Side-chain requirements of a nanobody designed against a sulfur carrier protein

A binder at this site has to satisfy three kinds of surface at once: strands bearing exposed aromatic rings, a helix with an arginine and a glutamine, and a C-terminal tail that ends in two glycines and offers backbone as much as side chain. The target is the molybdopterin synthase sulfur carrier subunit from Alphaproteobacteria, and the binder is a nanobody.

Target sequence: MRLLYFAWIRQQTGIGEEEVPLPTGISDVSGLIEWLRERDANFSTALEDISALRVAVNQEFATFDTKITDRDEVALFPPMTGG

Starting nanobody: EVQLVESGGGLVQPGGSLRLSCAASGRDRSPDFMAWYRQAPGKGRELVAGILFNPIPLYADSVKGRFTISRDNAKNTLYLQMNSLRPEDTAVYYCAANYNKGYYIDFEDENLFDYWGQGTLVTVSS

Predicted structure:
């Protein structure tokens, strides 16, 4: 699967993009985030507060309950507003 | 060094269309966030549209339904398609970029953007 990290998330993890196999037993964004938090201290810090995160799956706004597969692209980014 | 170069401005009659382009250079990757701003004579600079990537645009209320922001990361270029132009759209239009900062992204906060283009003039006049 392809993972994209934007803004402060990119800064905290140290990477903007990667391709990783989706771990066995993980089927939604929430499960993916839990697995990512366990990678190292930088990921744990970056993904600690889910309220500071927004997610897109295959370039569409998604929720943390959205189902995912190993073929999907998941983007993590901060909340956005125009005023 | 990052450079943003705008093009596509000009004179157009009300109801007409223009397409603005902004080519970004100076880094190996595309900016995380890009936006179009505009400044009318005697006014402050204001947000027109912002974008993370193509399915996630954001528009000022005054341009919704008339303007479309998009980007092509392979060409490192930002676009603004402007349809149904009005005299009130007359302004210098600026491209802006943020590579990777901000905890909450407010596209109306000019300090979010570290890099700005020179501007391209759009005049809508009958």
């Amino acid at each position: 699967m392809r993972l994209l990290y934007f803004a402060w998330i990119r800064q905290q993890t140290g990477i903007g993009e990667e391709e990783v196999p989706l771990p066995t037993g993980i089927s939604d964004v929430s499960g993916l985030i839990e697995w990512l938090r366990e990678r190292d201290a930088n990921f744990s810090t970056a993904l600690e507060d889910i309220s500071a995160l927004r997610v897109a799956v295959n370039q569409e706004f998604a929720t943390f309950d959205t189902k995912i597969t190993d073929r999907d692209e998941v983007a993590l980014f901060p909340p956005m507003t125009g005023g | 060094e990052v450079q943003l170069v705008e093009s596509g401005g000009g004179l157009v009659q009300p109801g007409g269309s223009l397409r603005l382009s902004c080519a970004a250079s100076g880094r190996d990757r595309s900016p995380d966030f890009m936006a179009w701003y505009r400044q009318a004579p005697g006014k402050g600079r204001e947000l027109v549209a912002g974008i993370l990537f193509n399915p996630i645009p954001l528009y000022a209320d005054s341009v919704k339904g008339r303007f479309t922001i998009s980007r092509d990361n392979a060409k490192n270029t930002l676009y603004l398609q402007m349809n149904s132009l009005r005299p009130e759209d007359t302004a210098v239009y600026y491209c802006a970029a943020n590579y990777n900062k901000g905890y909450y992204i407010d596209f109306e906060d000019e300090n979010l953007f570290d890099y700005w283009g020179q501007g391209t003039l759009v005049t809508v006049s009958s």

The structures and all effects on binding come from a predictive model's assessment of the interface, and none is measured. Numbering runs sequentially along each chain and follows no antibody scheme.

In the starting complex, the nanobody's CDR1 meets target Phe6, Ala7, Arg10 and the base of the tail, while CDR2 covers the strands around Phe6, Phe61 and Phe77. CDR3 touches target Trp8 and Gln11, then follows the tail from Pro78 to Gly83. Every mutation is in the nanobody, and each mutant is compared with the parent, meaning the best design up to that point.

Y104L, in CDR3, ranks lower than the parent. Tyr104 rests against target Pro79, the sort of pairing that aromatic rings and prolines often form. With leucine the model cannot place the nanobody reliably, so the value of that flat ring is only an inference. Tyrosine stays.

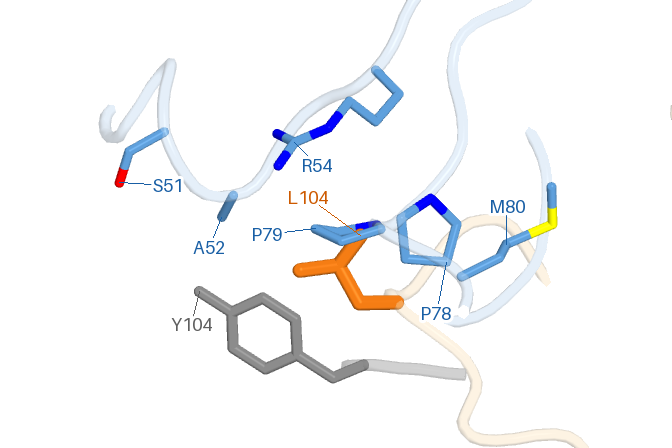
Y104L laid onto the parent's pose near target Pro78, Pro79 and Met80, with the old side chain in gray, the new one in orange and target residues in blue. The close-ups each come from a single predicted structure, whose polar contacts are dashed; only those that persist from model to model count as bonds in the text.

P55F, in CDR2, is expected to help. Proline touches only target Gln59, whereas phenylalanine keeps that contact and reaches Phe6 and Ala75 on the target's strands. The larger ring probably covers hydrophobic surface that proline leaves open, though freeing the loop's backbone could also contribute. This mutant becomes the parent.

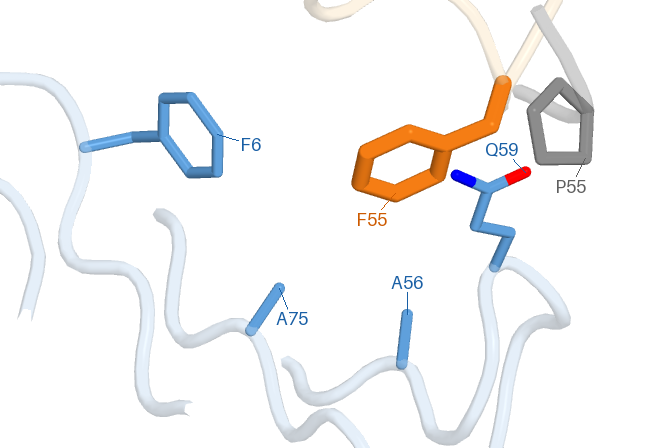
P55F with target Phe6, Ala56, Gln59 and Ala75.

I56A, at the next position, ranks higher. In the parent, Ile56 lies against target Phe77 and Met80, while the alanine touches Phe61 instead. Other nanobody residues pick up contacts: Phe33 with target Pro78, Phe55 with the target's own Ala56, and Asn54 through a hydrogen bond to target Gln59. A small side chain may let CDR2 settle more comfortably around the bulky Phe55. The mutation is carried forward with P55F.

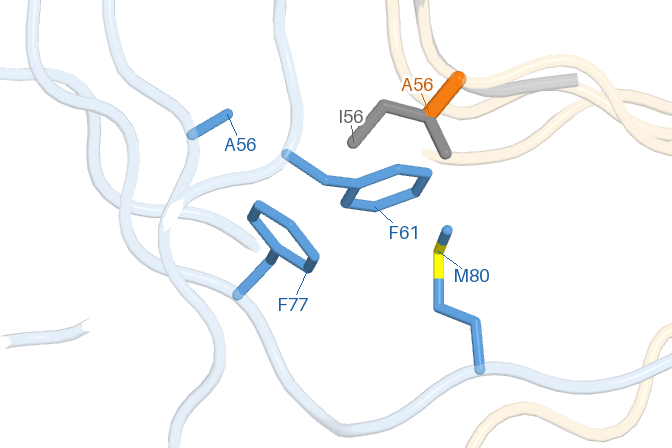
I56A with the target's Ala56, Phe61, Phe77 and Met80.

With I105W, in CDR3, the model finds the nanobody far less likely to bind. Ile105 fits against target Pro78 and Met80 while its main chain hydrogen bonds to those of Pro79 and Thr81. Tryptophan keeps Pro78 but turns to Ala7 and Trp8, and the backbone pairing disappears. Nanobody Phe33 also leaves target Ala7 and Pro78, and Asn54 loses its bond to Gln59. The indole appears too large to sit here with the tail in register.

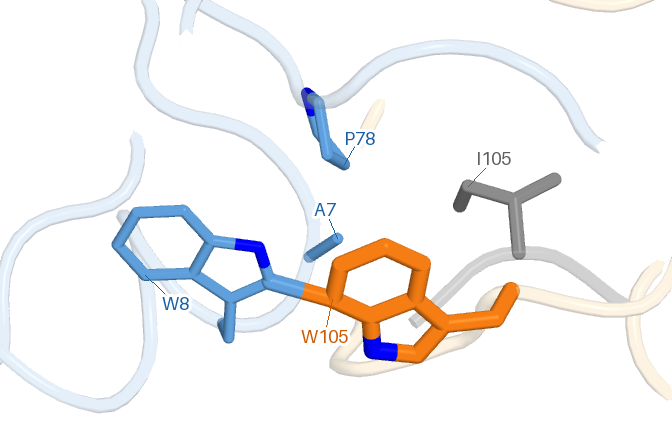
I105W with target Ala7, Trp8 and Pro78, the parent laid onto the mutant's pose.

N100E, earlier in CDR3, makes binding more likely by the model. Asn100 touches target Ala7 and Gln11 and hydrogen bonds to the latter. Glutamate gives up Ala7 and one bond to Gln11, keeps the backbone hydrogen bond to that residue, and forms a salt bridge with target Arg10. A negative charge plausibly suits this spot, especially as the nanobody's Arg29 also lies close to Arg10. Glu100 joins the parent.

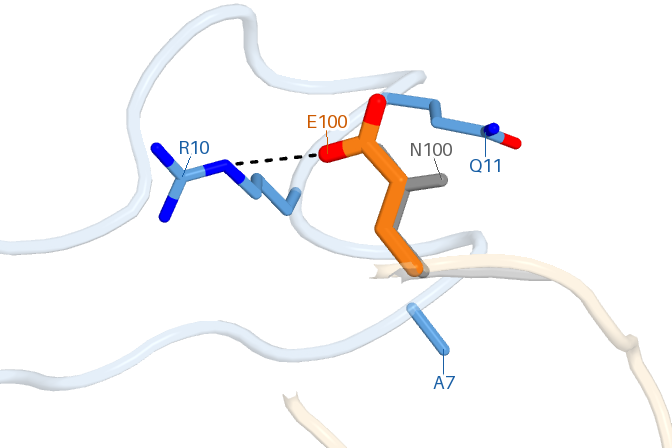
N100E with target Ala7, Arg10 and Gln11.

R29W, in CDR1, ranks far lower. Arg29 lies against target Arg10, an apparently awkward meeting of like charges, but tryptophan finds no lasting contact with the target at all. Nanobody Asp32 gains a salt bridge to Arg10 without making up the difference. Arginines can stack on each other when carboxylates are nearby, which may be why the original contact is worth keeping.

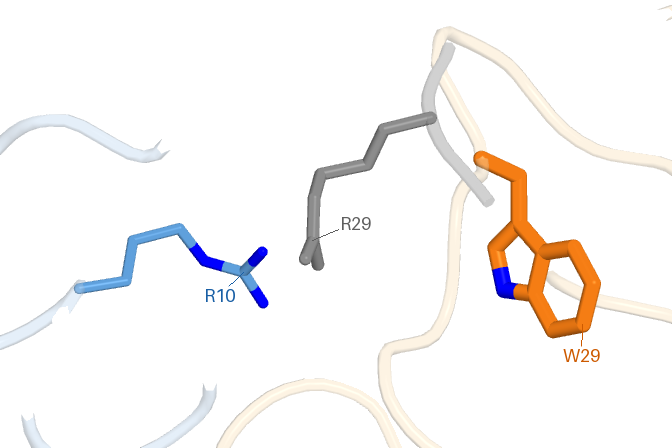
R29W with target Arg10.

Y103I, in CDR3, leaves the ranking about where it is. Both side chains lean on target Trp8, suggesting that a hydrophobic group suffices and that the ring and hydroxyl are dispensable. Nanobody Glu100 loses its backbone hydrogen bond to target Gln11 at no evident cost. With nothing gained, the parent keeps Tyr103.

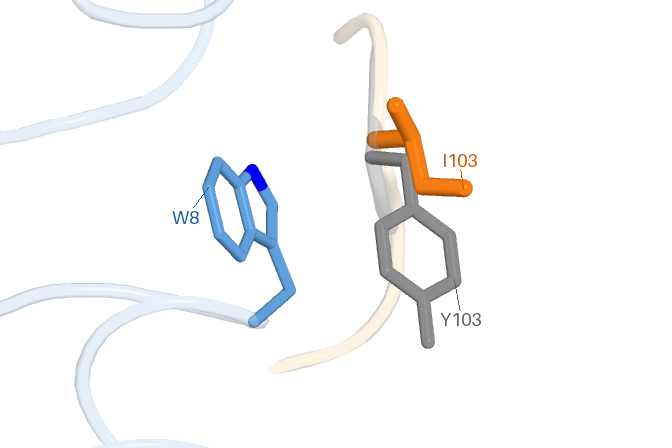
Y103I with target Trp8.

F107N, further along CDR3, is expected to hurt badly. Phe107 contacts target Met80 and pairs its backbone with that of Thr81. The mutant has no dependable predicted arrangement, so its contacts cannot be read. A small polar amide is presumably a poor substitute for an aromatic ring beside methionine.

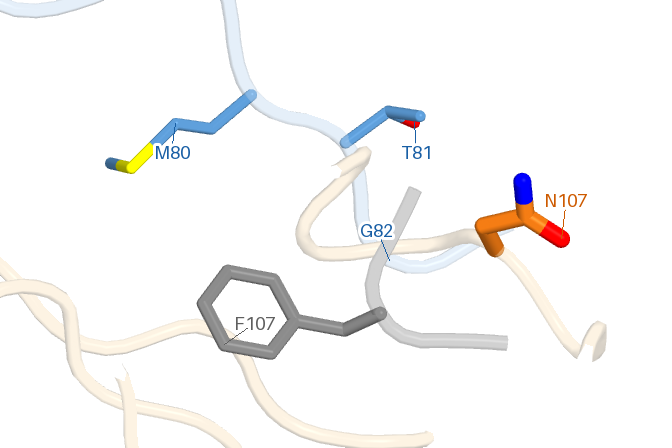
F107N laid onto the parent's pose, with target Met80, Thr81 and Gly82.

For the neighbouring D106N, the predicted chance of binding is essentially unchanged. Aspartate and asparagine are close in shape and both touch target Thr81, so the charge seems to matter little. The backbone hydrogen bond between nanobody Glu100 and target Gln11 again drops out with no clear penalty. Asp106 is retained.

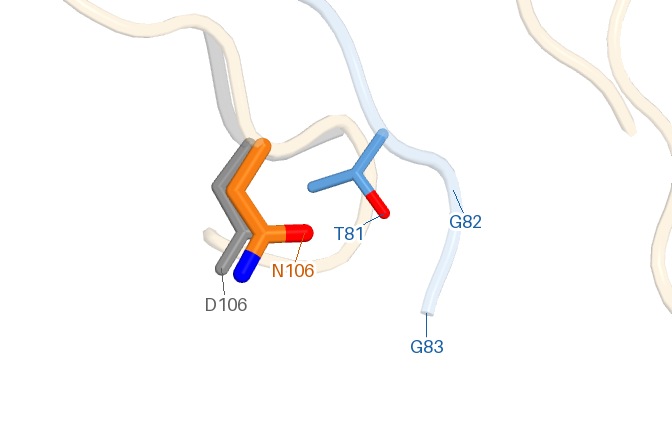
D106N with target Thr81, Gly82 and Gly83.

The CDR1 mutant D32W ranks far below the parent. Asp32 sits against target Phe6 and hydrogen bonds to the backbone of Ala7. Tryptophan is much bulkier and has no carboxylate to accept such a bond. Either difference could be responsible, and the predicted complex is too uncertain to separate them.

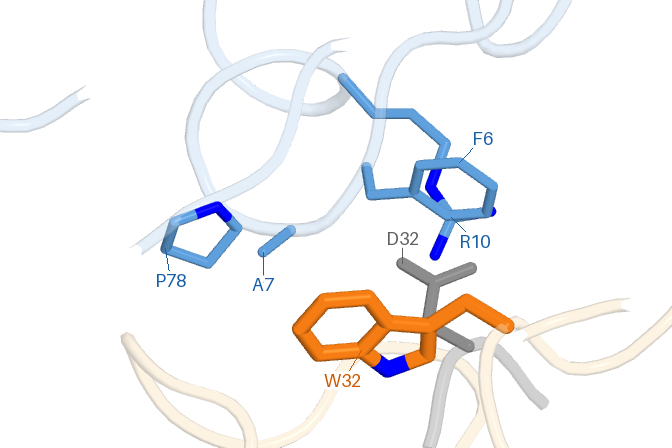
D32W with target Phe6, Ala7, Arg10 and Pro78.

I105Y is much less likely to bind, by the model. Tyrosine preserves the contacts with target Pro78 and Met80 and adds Ala7, but its backbone pairs only with Thr81 and releases Pro79. At the target's helix, nanobody Arg29 leaves Arg10, and Glu100 loses both its salt bridge and its packing against Gln11. New contacts from nanobody Asp32 to Arg10, and from Phe55 to target Phe6 and Phe77, do not compensate. Making room for the ring seems to disturb the interface well beyond the tail.

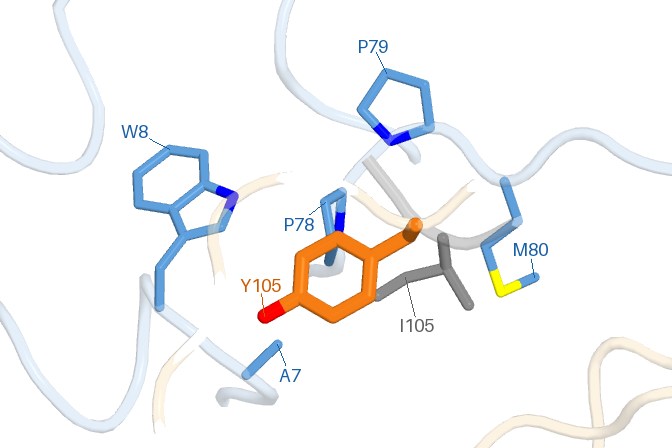
I105Y with target Ala7, Trp8, Pro78, Pro79 and Met80.

E100V is expected to hurt a great deal. Glutamate engages both target Arg10 and Gln11, whereas the short, nonpolar valine holds on to neither. Arg10 pairs with nanobody Asp32 instead. Taken with the asparagine result, this suggests that position 100 needs a polar side chain, preferably one with the reach and charge to meet the arginine.

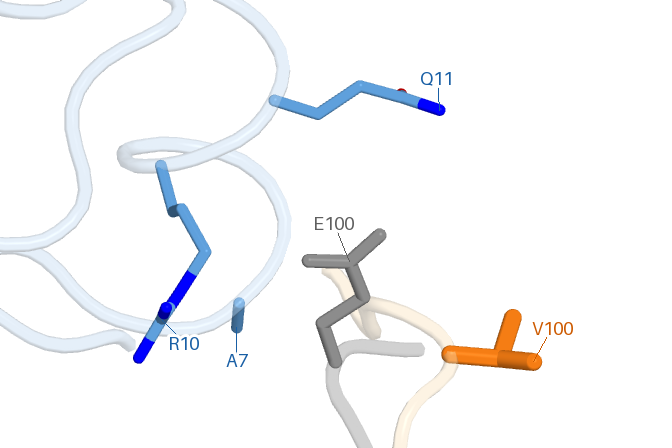
E100V with target Ala7, Arg10 and Gln11.

F107L ranks much lower than the parent. Leucine maintains the backbone bond to target Thr81 but loses phenylalanine's contact with Met80. Nanobody Asp106 comes away from Thr81, and Glu100 loses its salt bridge to target Arg10 and its packing against Gln11. Nanobody Phe55 gains target Phe6 and Glu108 bonds to the backbone of Gly83, to little avail. Since asparagine also fares poorly, the position seems to call for the size or flat face of a ring, beyond simple hydrophobicity.

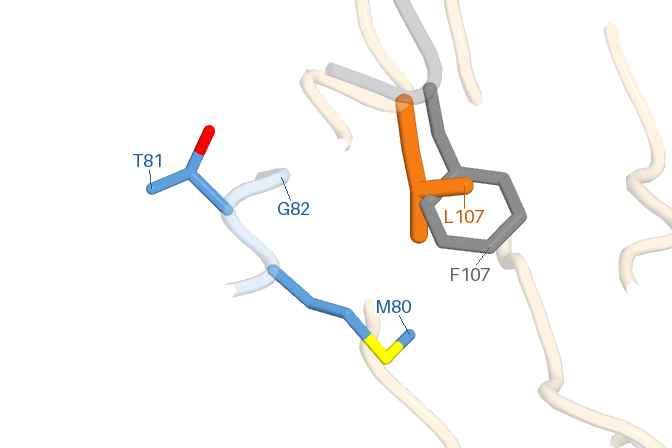
F107L with target Met80, Thr81 and Gly82.

By the model, I105F makes binding far less likely. The backbone bonds to target Pro79 and Thr81 both survive, yet the ring fails to reproduce isoleucine's fit against Pro78 and Met80. Target Arg10 trades its salt bridge with nanobody Glu100 for one with Asp32, and Phe55 gains target Phe6. Backbone pairing alone is evidently not enough, and the poor showing of all three aromatics points to a space shaped for a compact aliphatic group.

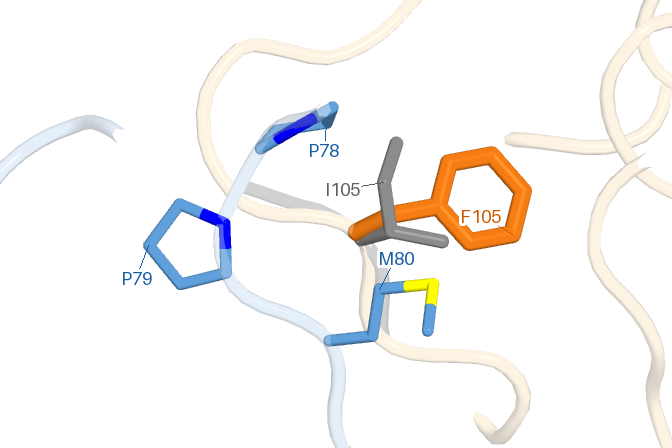
I105F with target Pro78, Pro79 and Met80.

N54D, in CDR2, is expected neither to help nor to hurt appreciably. Both residues hydrogen bond to target Gln59, whose amide can donate to a neutral oxygen or a charged one. The added charge brings no apparent advantage, and Asn54 stays.

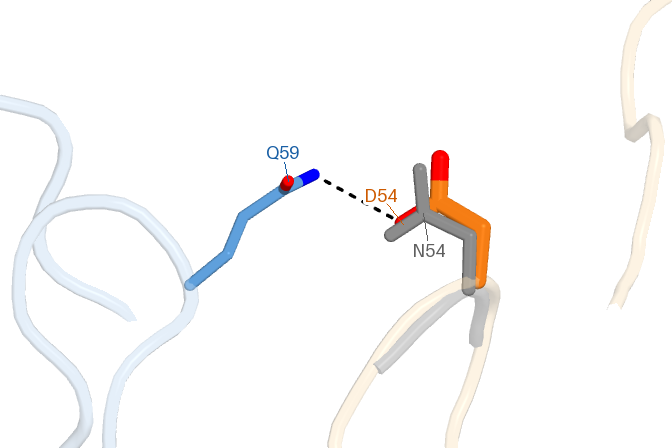
N54D with target Gln59.

R29P falls far lower in the ranking. Like tryptophan, proline gives up the contact with target Arg10 and makes no stable replacement, while nanobody Asp32 takes up a salt bridge to that arginine. Glu100 also loses its backbone bond to target Gln11. Proline may distort CDR1, but similar results from two such different residues suggest that the loss of arginine is what counts.

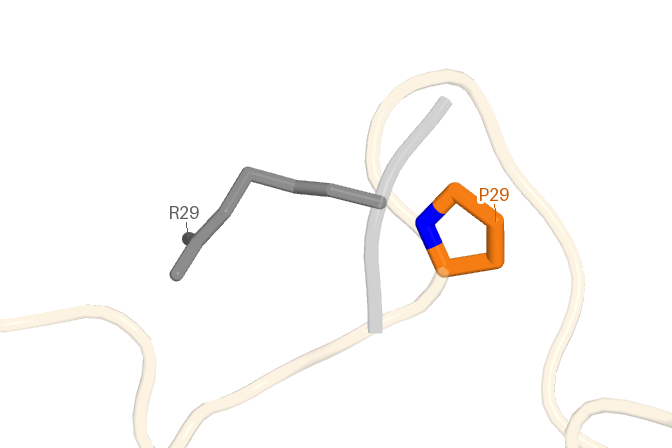
R29P with the parent laid onto the mutant's pose and no target residue near enough to draw.

D32I is expected to hurt severely. Isoleucine could in principle lie against target Phe6 as aspartate does, but its side chain cannot hydrogen bond to the backbone of Ala7, and the model settles on no trustworthy complex. Because isoleucine is much smaller than tryptophan, the missing polar group is a likelier common cause than bulk alone.

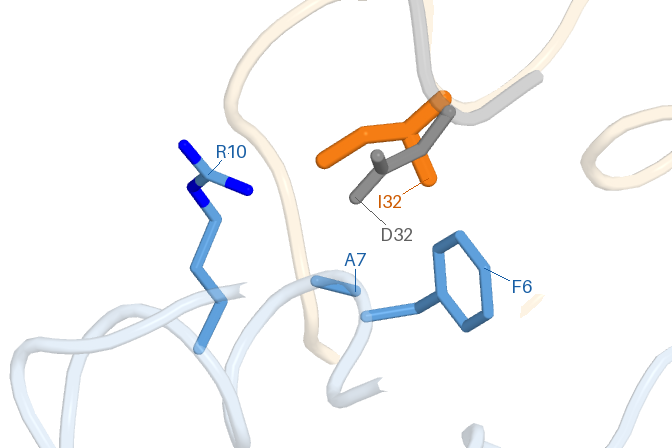
D32I laid onto the parent's pose, with target Phe6, Ala7 and Arg10.

F33N, also in CDR1, ranks far lower. Phe33 spans target Ala7, Pro78 and Met80, linking the loop before the helix to the base of the tail. The mutant cannot be positioned with any certainty, but asparagine is probably too short and too polar to fill that hydrophobic space.

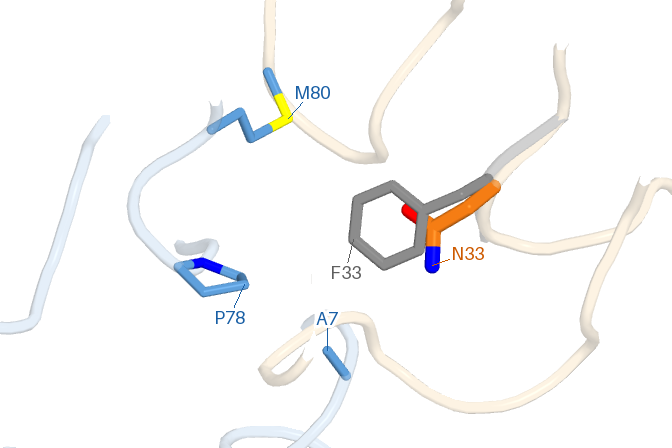
F33N laid onto the parent's pose, with target Ala7, Pro78 and Met80.

The best design of the series is P55F/I56A/N100E, which ranks far higher than the starting nanobody and has a confidently predicted interface.

Final nanobody: EVQLVESGGGLVQPGGSLRLSCAASGRDRSPDFMAWYRQAPGKGRELVAGILFNFAPLYADSVKGRFTISRDNAKNTLYLQMNSLRPEDTAVYYCAANYEKGYYIDFEDENLFDYWGQGTLVTVSS

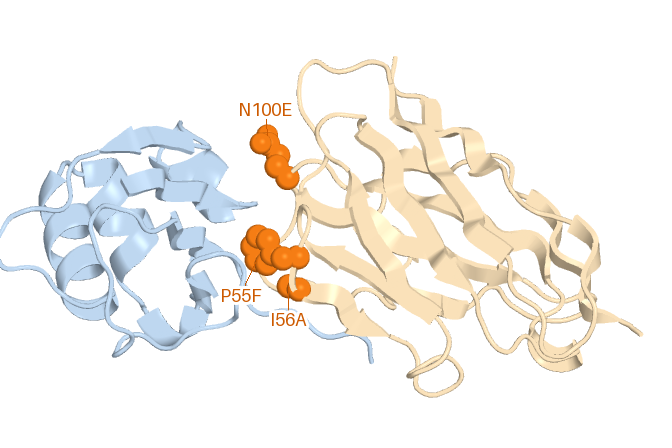
The whole final complex, with the target in pale blue, the nanobody in pale orange and the side chains of P55F/I56A/N100E as orange spheres.

The predictions favor a binder that holds the target's tail through backbone pairing and closely fitted hydrophobic side chains. Nanobody Ile105 and Phe107 provide the pairing and, with Phe33, gather around target Met80, while Tyr104 covers Pro79. Aromatics at 105, leucine or asparagine at 107 and asparagine at 33 are strongly disfavored, and leucine at 104 less severely so. Over the target's strands, the model prefers a ring at nanobody position 55 followed by a small residue at 56.

Near the target's helix, the favored arrangement is polar: nanobody Glu100 in a salt bridge with Arg10, Arg29 alongside that same arginine despite the like charge, and Asp32 bonded to the backbone of target Ala7. Nonpolar replacements at these three positions are best avoided, and a salt bridge from Asp32 to Arg10 is no sign of progress, since it appears only in mutants that rank far lower. The predictions leave more freedom at 54, 103 and 106, where substitutes that preserve the local contact do about as well.